A minibinder against shikimate kinase

The target is shikimate kinase from Verrucomicrobiota: MEHSQDRMKEQPLKNKRNLYLIGMMGTGKSAVGRIASEKLGLSYLDSDHVIETQTGISVQEIFTRFGENKFRKLEESFVKEGHDPDGNLVSCGGGLCIAAGMLERIKTMGLVICLWANPETILTRTRSDSNRPLLQVESPLAEIKRILAERESRYLSAHKVLSTENRSIEQVAQLVIEYYLEQAH

The starting binder has 90 residues: SEIAALLYLIDIARDEVFDELFAVIRALGRIRRRARRRGSSGSSDREYARAARKRRRLIVLLQELNRLYPVLMRERRRRSRRSRRRRRRR

Structure prediction before any mutation:
Amino acid sequence: MEHSQDRMKEQPLKNKRNLYLIGMMGTGKSAVGRIASEKLGLSYLDSDHVIETQTGISVQEIFTRFGENKFRKLEESFVKEGHDPDGNLVSCGGGLCIAAGMLERIKTMGLVICLWANPETILTRTRSDSNRPLLQVESPLAEIKRILAERESRYLSAHKVLSTENRSIEQVAQLVIEYYLEQAH
Amino acid sequence: SEIAALLYLIDIARDEVFDELFAVIRALGRIRRRARRRGSSGSSDREYARAARKRRRLIVLLQELNRLYPVLMRERRRRSRRSRRRRRRR
Repeated sequence: MEHSQDRMKEQPLKNKRNLYLIGMMGTGKSAVGRIASEKLGLSYLDSDHVIETQTGISVQEIFTRFGENKFRKLEESFVKEGHDPDGNLVSCGGGLCIAAGMLERIKTMGLVICLWANPETILTRTRSDSNRPLLQVESPLAEIKRILAERESRYLSAHKVLSTENRSIEQVAQLVIEYYLEQAH
Repeated sequence: SEIAALLYLIDIARDEVFDELFAVIRALGRIRRRARRRGSSGSSDREYARAARKRRRLIVLLQELNRLYPVLMRERRRRSRRSRRRRRRR
């Protein structure tokens, strides 16, 4: 009773710092992000979903029909002018922070947490998703390793890296919440 | 062929619509950002509404072009198969 009432009386944080979740597919950014945003009082945004709403077509269709470069320009526009400067938790598409200057920019705009998983774990979590063309190759594990090797230095340069290995979605979300509150003050 | 020419024109049109759509998406973001900094007004609301209507029209157009493309592809294949069948019967 008393603890519940005390939490209910807390004022929302004014100008709450943005929180960006980065990392490979299969690390649970969306599930973790939804739980953490709800508990932190942040608005949840998924960068891929915002772009799909803005364009009326899927990310896959943008890549296939118009190319990666045009998709990356939409991501850049999203970062620069496509969301509020505070009050958001943003689940970032896996490639968003990779282009030159993008990671550095979001690090000046808010707190950046990378969710991490080993390539084998990523394969296991994403193998059942037949809509991932990236994994429709002769050796999906080798492709995951190749992509991760290309991106790893950017991901590890986040303000915090949290392993999702042997943790539930709820456990990872709690770690995100704790780190954010520790830094937000 | 006539169908092949239509498919080519649809390809060009889709590229042009997408580029315009991207420009409008960026414009909407900038209008909203300015309104946040300066305080919203009737003028900035009308500007946003005009751009938002244009975005919706461009999305509908893109979706219609996307819907037409496979229809014409199937018709082209159908006509090609008919032509081959007629030659083999001779």

Two binder helices lie across a largely helical face of the target. On the first, Phe18, Leu21, Phe22 and Ile25 meet a patch that includes the target's Gln54, Thr55, Ile62, Phe66 and Leu74, while charged side chains pair with the target's Lys70, Glu81 and Asp84. The second runs along the target from Thr53 to Glu61. All structures and changes in binding here are predicted, not measured. Each round makes two swaps in the reference, the best binder so far, which is initially the starting design.

Round 1 makes F18R and L62Y, and the binder is predicted to hold the target far more loosely. Phe18, on the first helix, had rested against the target's Ile62, Phe66 and Lys70, and Leu62, on the second, against the target's Ile57. The variant has no reliable placement, so its contacts are unknown. A charge in a greasy patch beside a lysine is a plausible cause, as is crowding by the tyrosine.

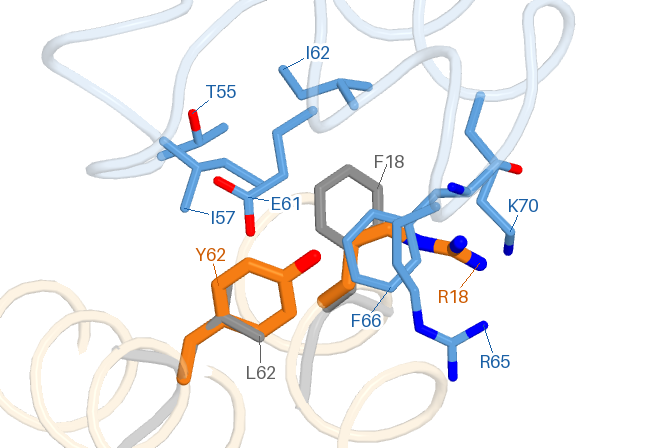
F18R and L62Y, laid onto the earlier design's pose, with old side chains gray, new ones orange and target residues, including Ile57, Ile62, Phe66 and Lys70, blue. Dashes in these pictures mark polar contacts in a single prediction; only those that persist from model to model count as bonds in the text.

With R14W and D15K in round 2, both on the first helix, the modelled interaction is preserved. Arg14 lies against the target's Arg65 and Phe66, close to a like charge. Tryptophan keeps both contacts without that charge, while Lys15 only grazes Phe66, as the aspartate did. Any relief may be offset elsewhere, since the binder's Phe18 leaves the target's Ile62. The reference stays.

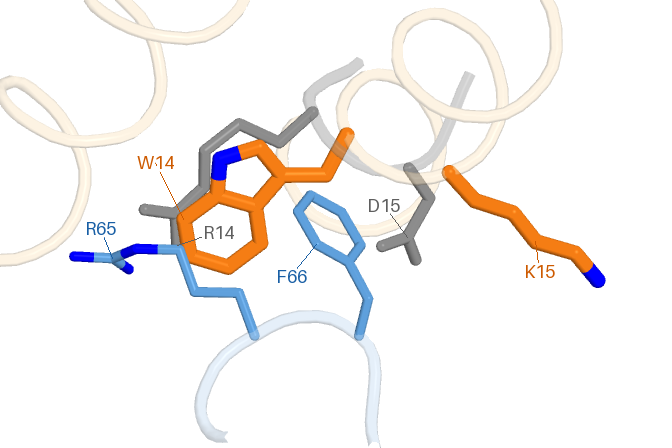
R14W and D15K beside the target's Arg65 and Phe66.

Round 3 brings R36Q and R55N, a pair predicted to be neutral for affinity, and neither is kept. Late in the first helix, Gln36 gives up the arginine's salt bridge to the target's Asp84 and only brushes Pro85. On the second helix, Asn55 keeps a hydrogen bond to the backbone of the target's Gln54 but loses the one to Thr53. Neither arginine appears essential.

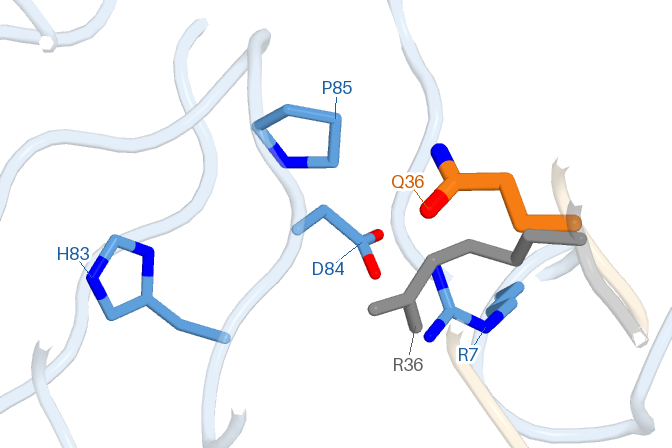
R36Q near the target's Asp84 and Pro85.

After D15H and S40R in round 4, the binder is expected to hold on more tightly. His15 settles against the target's Phe66, which the aspartate hardly reached. In the loop between the helices, where serine made no lasting contact, Arg40 lies along the target's Met8, hydrogen-bonds to its backbone and forms a salt bridge with Glu10. The binder's Arg32, Arg53 and Arg56 also pick up the target's Met8, Asp6 and His3, respectively. Engaging this N-terminal segment may explain the gain, though the histidine could share the credit. This variant becomes the reference.

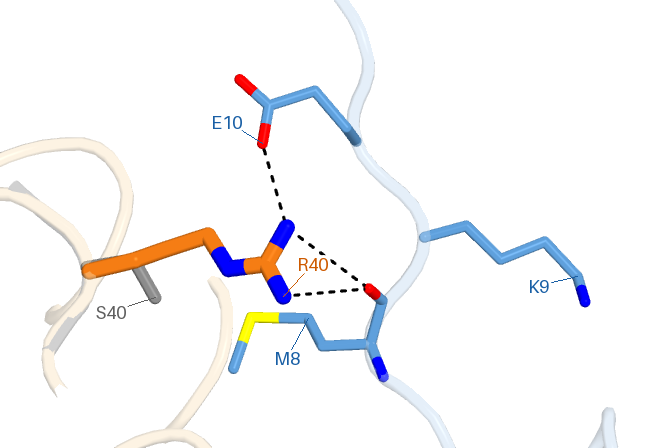
S40R with the target's Met8, Lys9 and Glu10, the old binder laid onto the new pose.

In round 5, F18I and Y48K greatly weaken the predicted interaction, leaving no dependable pose. Phe18 had spanned the target's Ile57, Ile62, Phe66 and Lys70, and Tyr48, early in the second helix, had covered the target's Asp6, Arg7 and Met8. Isoleucine is hydrophobic but lacks a broad ring, and lysine would bring a like charge near Arg7. Either could be responsible.

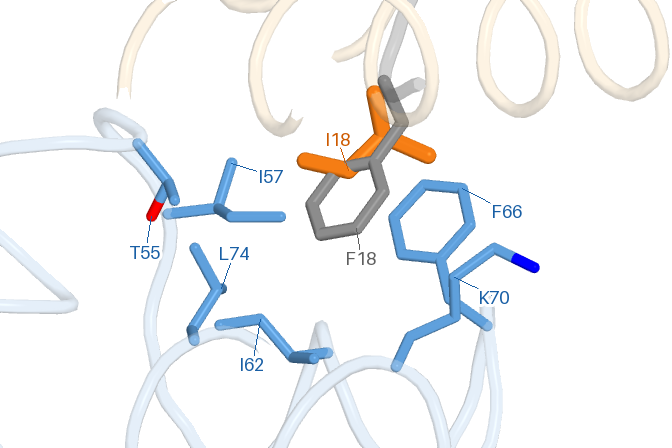
F18I among the target's Ile57, Ile62, Phe66 and Lys70.

Round 6 tries R40K and R53K, which are computed to reduce affinity. Lys40 loses the arginine's hold on the target's Met8 and Glu10, and Lys53, on the second helix, no longer reaches the target's Asp6. The binder's Arg32 also lets go of the target's Met8, Lys9 and Asp84. Both swaps conserve charge, which suggests that arginine's reach and flat, hydrogen-bonding tip matter at one or both positions.

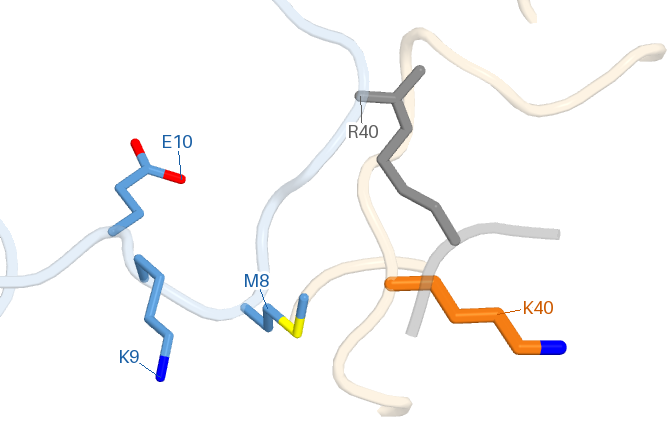
R40K near the target's Met8, Lys9 and Glu10.

After I25S and R53K in round 7, the predicted hold is far looser, and the binder cannot be placed with confidence. Ile25 had leaned on the target's Gln54, and Arg53 on the target's Asp6. R53K was also part of the milder loss in round 6, so suspicion falls on the small, polar serine, which offers little packing surface.

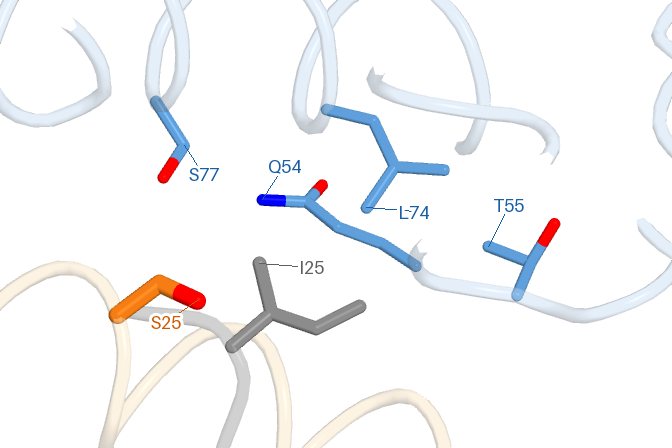
I25S beside the target's Gln54, Thr55 and Leu74.

With G29R and A49R in round 8, the modelled interaction is much weakened. Gly29, on the first helix, had only skimmed the target's Glu81. Arginine there contacts Glu81 and Gly82 and hydrogen-bonds to the target's Ser77, while Arg49, on the second helix, loses alanine's light touch on the target's Asp6. The binder's Arg30 drops its salt bridge to Glu81, and its Arg32 leaves the target's Met8 and Lys9. The added bulk may displace more useful contacts than it makes.

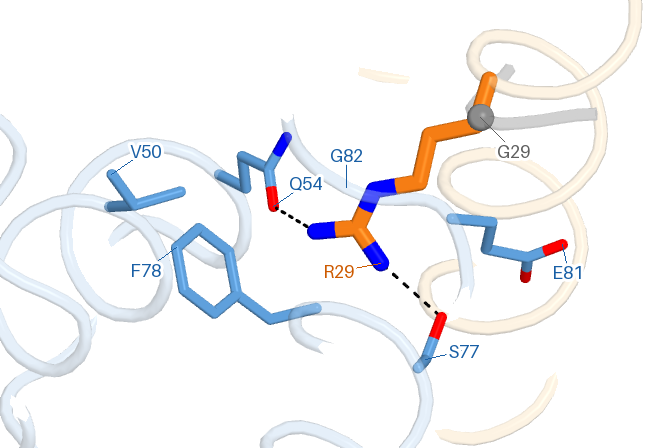
G29R near the target's Ser77, Glu81 and Gly82.

Round 9 pairs D19Q with I25V on the first helix, and predicted affinity falls sharply. Asp19's salt bridge to the target's Lys70 becomes a hydrogen bond from glutamine. Valine still meets the target's Gln54, and the binder's Arg14 slips off the target's Phe66. These modest changes do not readily explain so large a loss.

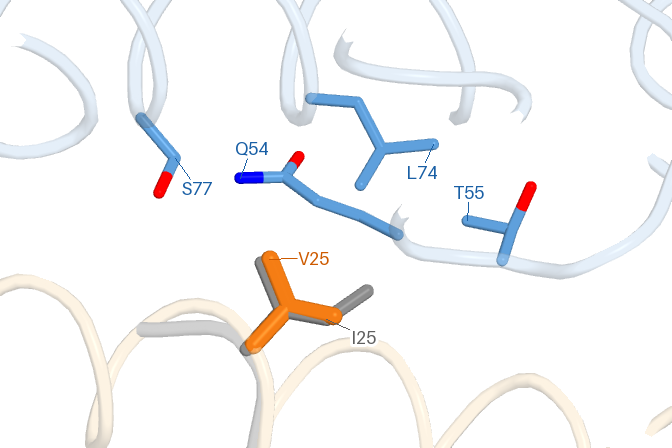
I25V beside the target's Gln54, Thr55 and Leu74.

After Y48Q and N66D in round 10, the binder is expected to grip far more loosely. Gln48 keeps none of the tyrosine's contacts with the target's Asp6, Arg7 and Met8. Further along the second helix, Asp66 trades asparagine's hydrogen bond to the target's Glu61 for a salt bridge with the target's Arg65, and the binder's Arg14 and Phe18 both lose packing. Tyr48 has now been removed in two large losses, which suggests its ring matters, though an acid near Glu61 may also be costly.

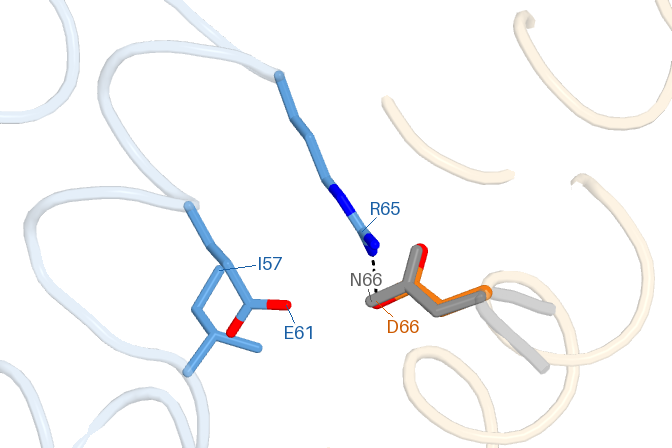
N66D near the target's Glu61 and Arg65.

In round 11, A49G and R55E greatly weaken the computed interaction. Glycine loses the light contact with the target's Asp6 and tends to destabilize helices. Glutamate cannot donate hydrogen bonds to the backbone at the target's Thr53 and Gln54, as the arginine did, and is left grazing Gln54. Since asparagine was tolerated here, the need may be for a donor more than for a positive charge.

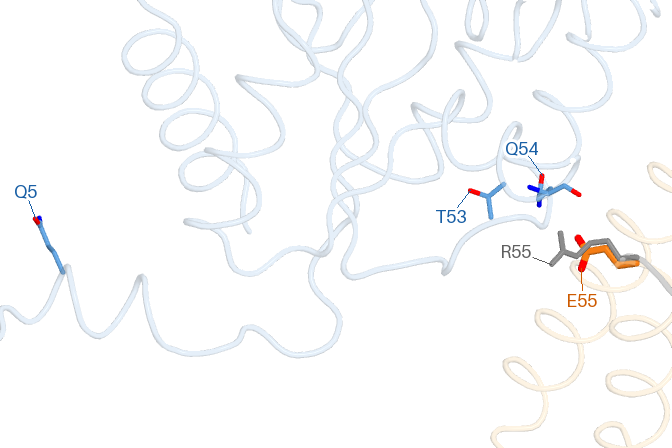
R55E near the target's Thr53 and Gln54.

Round 12 introduces R14D and I31E on the first helix, a pair predicted to reduce affinity steeply. Asp14 turns the like-charge encounter with the target's Arg65 into a salt bridge and still touches Phe66, while Glu31 loses isoleucine's faint contact with the target's Met8. The binder's Phe18 comes away from the target's Ile57 and Ile62, and its Arg32 from Met8. The new ion pair apparently cannot make up for the lost packing.

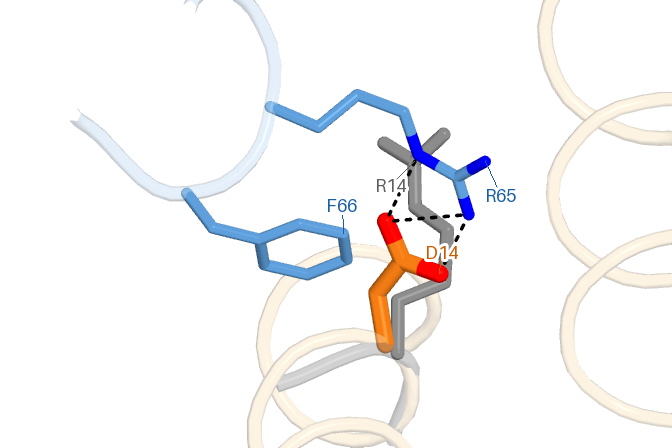
R14D beside the target's Arg65 and Phe66.

After I31V and R32L in round 13, the modelled hold is looser. Arg32, on the first helix, had linked two parts of the target, lying on Met8, hydrogen-bonding to the Lys9 backbone and pairing with Asp84. Leucine does none of this, and Val31 no longer brushes Met8. Losing that link is the likelier cause, although the swaps are not tested apart.

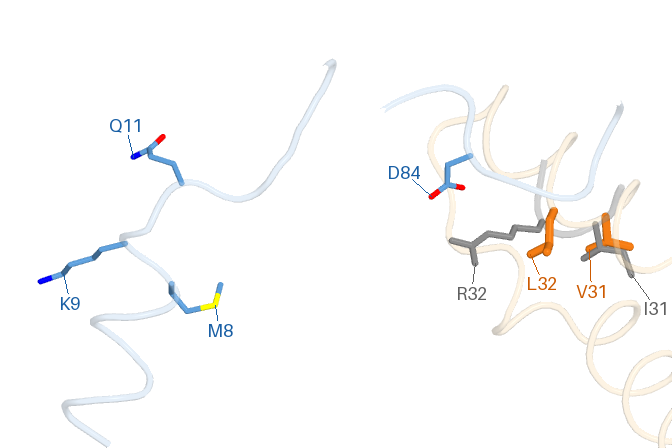
R32L and I31V near the target's Met8, Lys9 and Asp84.

With R14M and R55Q in round 14, the predicted interaction is strengthened. Methionine keeps the contacts with the target's Arg65 and Phe66 without the like charge, and glutamine still hydrogen-bonds to the backbone of the target's Gln54. The binder's Leu62, Gln63 and Tyr69 gain packing against the target's Phe66, Gly56 and Arg65, respectively. Tryptophan also removed the charge at position 14 without a net gain, so methionine's flexibility may help, or the benefit may come from glutamine. This variant becomes the reference.

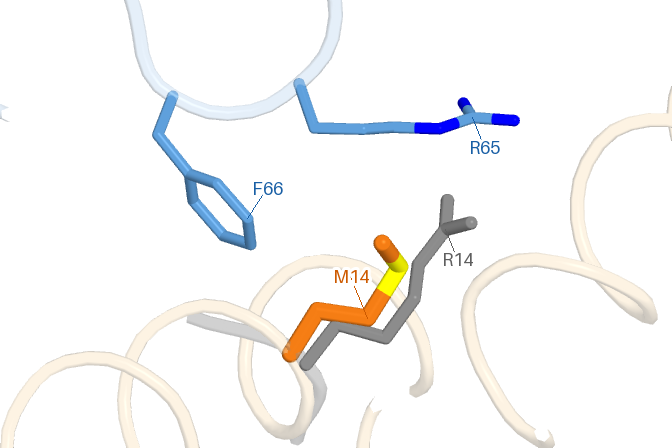
R14M beside the target's Arg65 and Phe66.

Round 15 makes R26Q and R36Y on the first helix, and expected affinity is about unchanged. Gln26 gives up a salt bridge to the target's Glu81. Tyr36 loses the one to the target's Asp84 but still covers Asp84 and Pro85, reaches the target's Lys14 and hydrogen-bonds to its Asp86. Gains and losses seem to balance, and the reference stays.

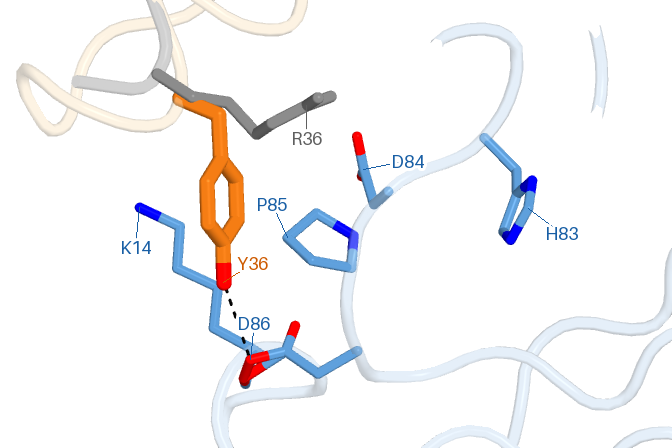
R36Y among the target's Lys14, Asp84, Pro85 and Asp86.

After I25A and R40D in round 16, the binder is predicted to hold on more loosely. Alanine still touches the target's Gln54, but the binder's Phe22 leaves the target's Lys73. Asp40 loses the arginine's contacts with the target's Met8 and puts an acid in the vicinity of Glu10. The loss is milder than in the valine round, so side-chain size at position 25 cannot alone explain these results.

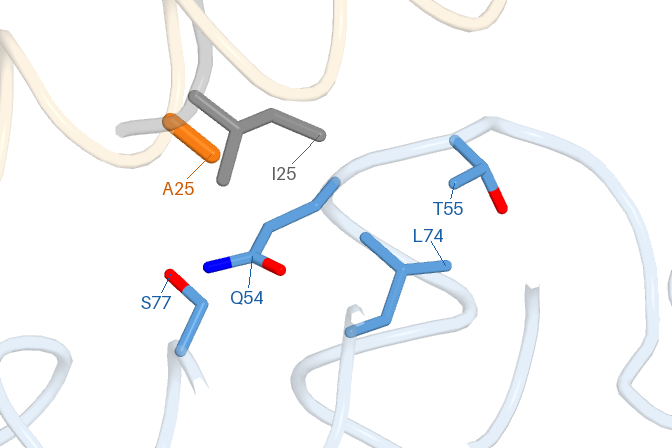
I25A beside the target's Gln54, Thr55 and Leu74.

With D19Q and A52R in round 17, the modelled interaction is preserved, and the reference stays. This time Gln19 loses touch with the target's Lys70 altogether. Arg52, on the second helix, keeps alanine's contact with the target's Asp6 and adds a hydrogen bond to the backbone of its Gln5. Either that compensates or the Lys70 salt bridge is dispensable, which would point to I25V in round 9.

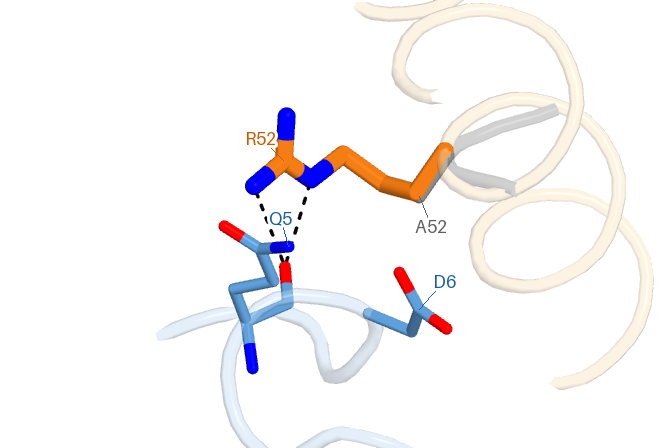
A52R near the target's Gln5 and Asp6.

The best design is that of round 14, carrying R14M, D15H, S40R and R55Q. It has a confidently modelled interface and is predicted to bind far better than the start: SEIAALLYLIDIAMHEVFDELFAVIRALGRIRRRARRRGRSGSSDREYARAARKQRRLIVLLQELNRLYPVLMRERRRRSRRSRRRRRRR

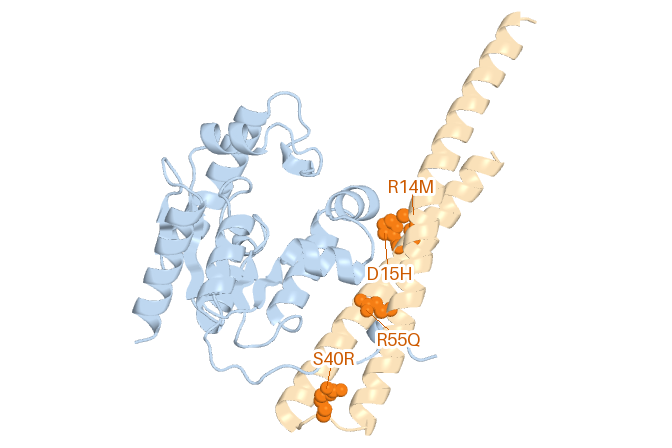
The final complex, with the target pale blue, the binder pale orange and side chains that differ from the start as orange spheres.

Every swap came with a partner, so the lessons for single positions are inferences. On the helical face, the predictions favor a binder that keeps Phe18 against the target's Ile62, Phe66 and Lys70, Ile25 against Gln54, and Leu62 against Ile57. They also favor methionine at binder position 14 and histidine at 15 by the target's Phe66, and a hydrogen-bond donor such as glutamine at 55 for the Gln54 backbone.

For the target's N-terminal segment, the predictions favor arginines at binder positions 32 and 40, and perhaps 53, with Tyr48 over the target's Asp6 to Met8 and small residues left in place, glycine at 29 and alanine at 49. Position 36 is permissive. They disfavor replacing the rings at 18 and 48, shortening Ile25, substituting lysine for the contacting arginines, and adding acids at 14, 31, 40, 55 or 66, even where a new salt bridge forms.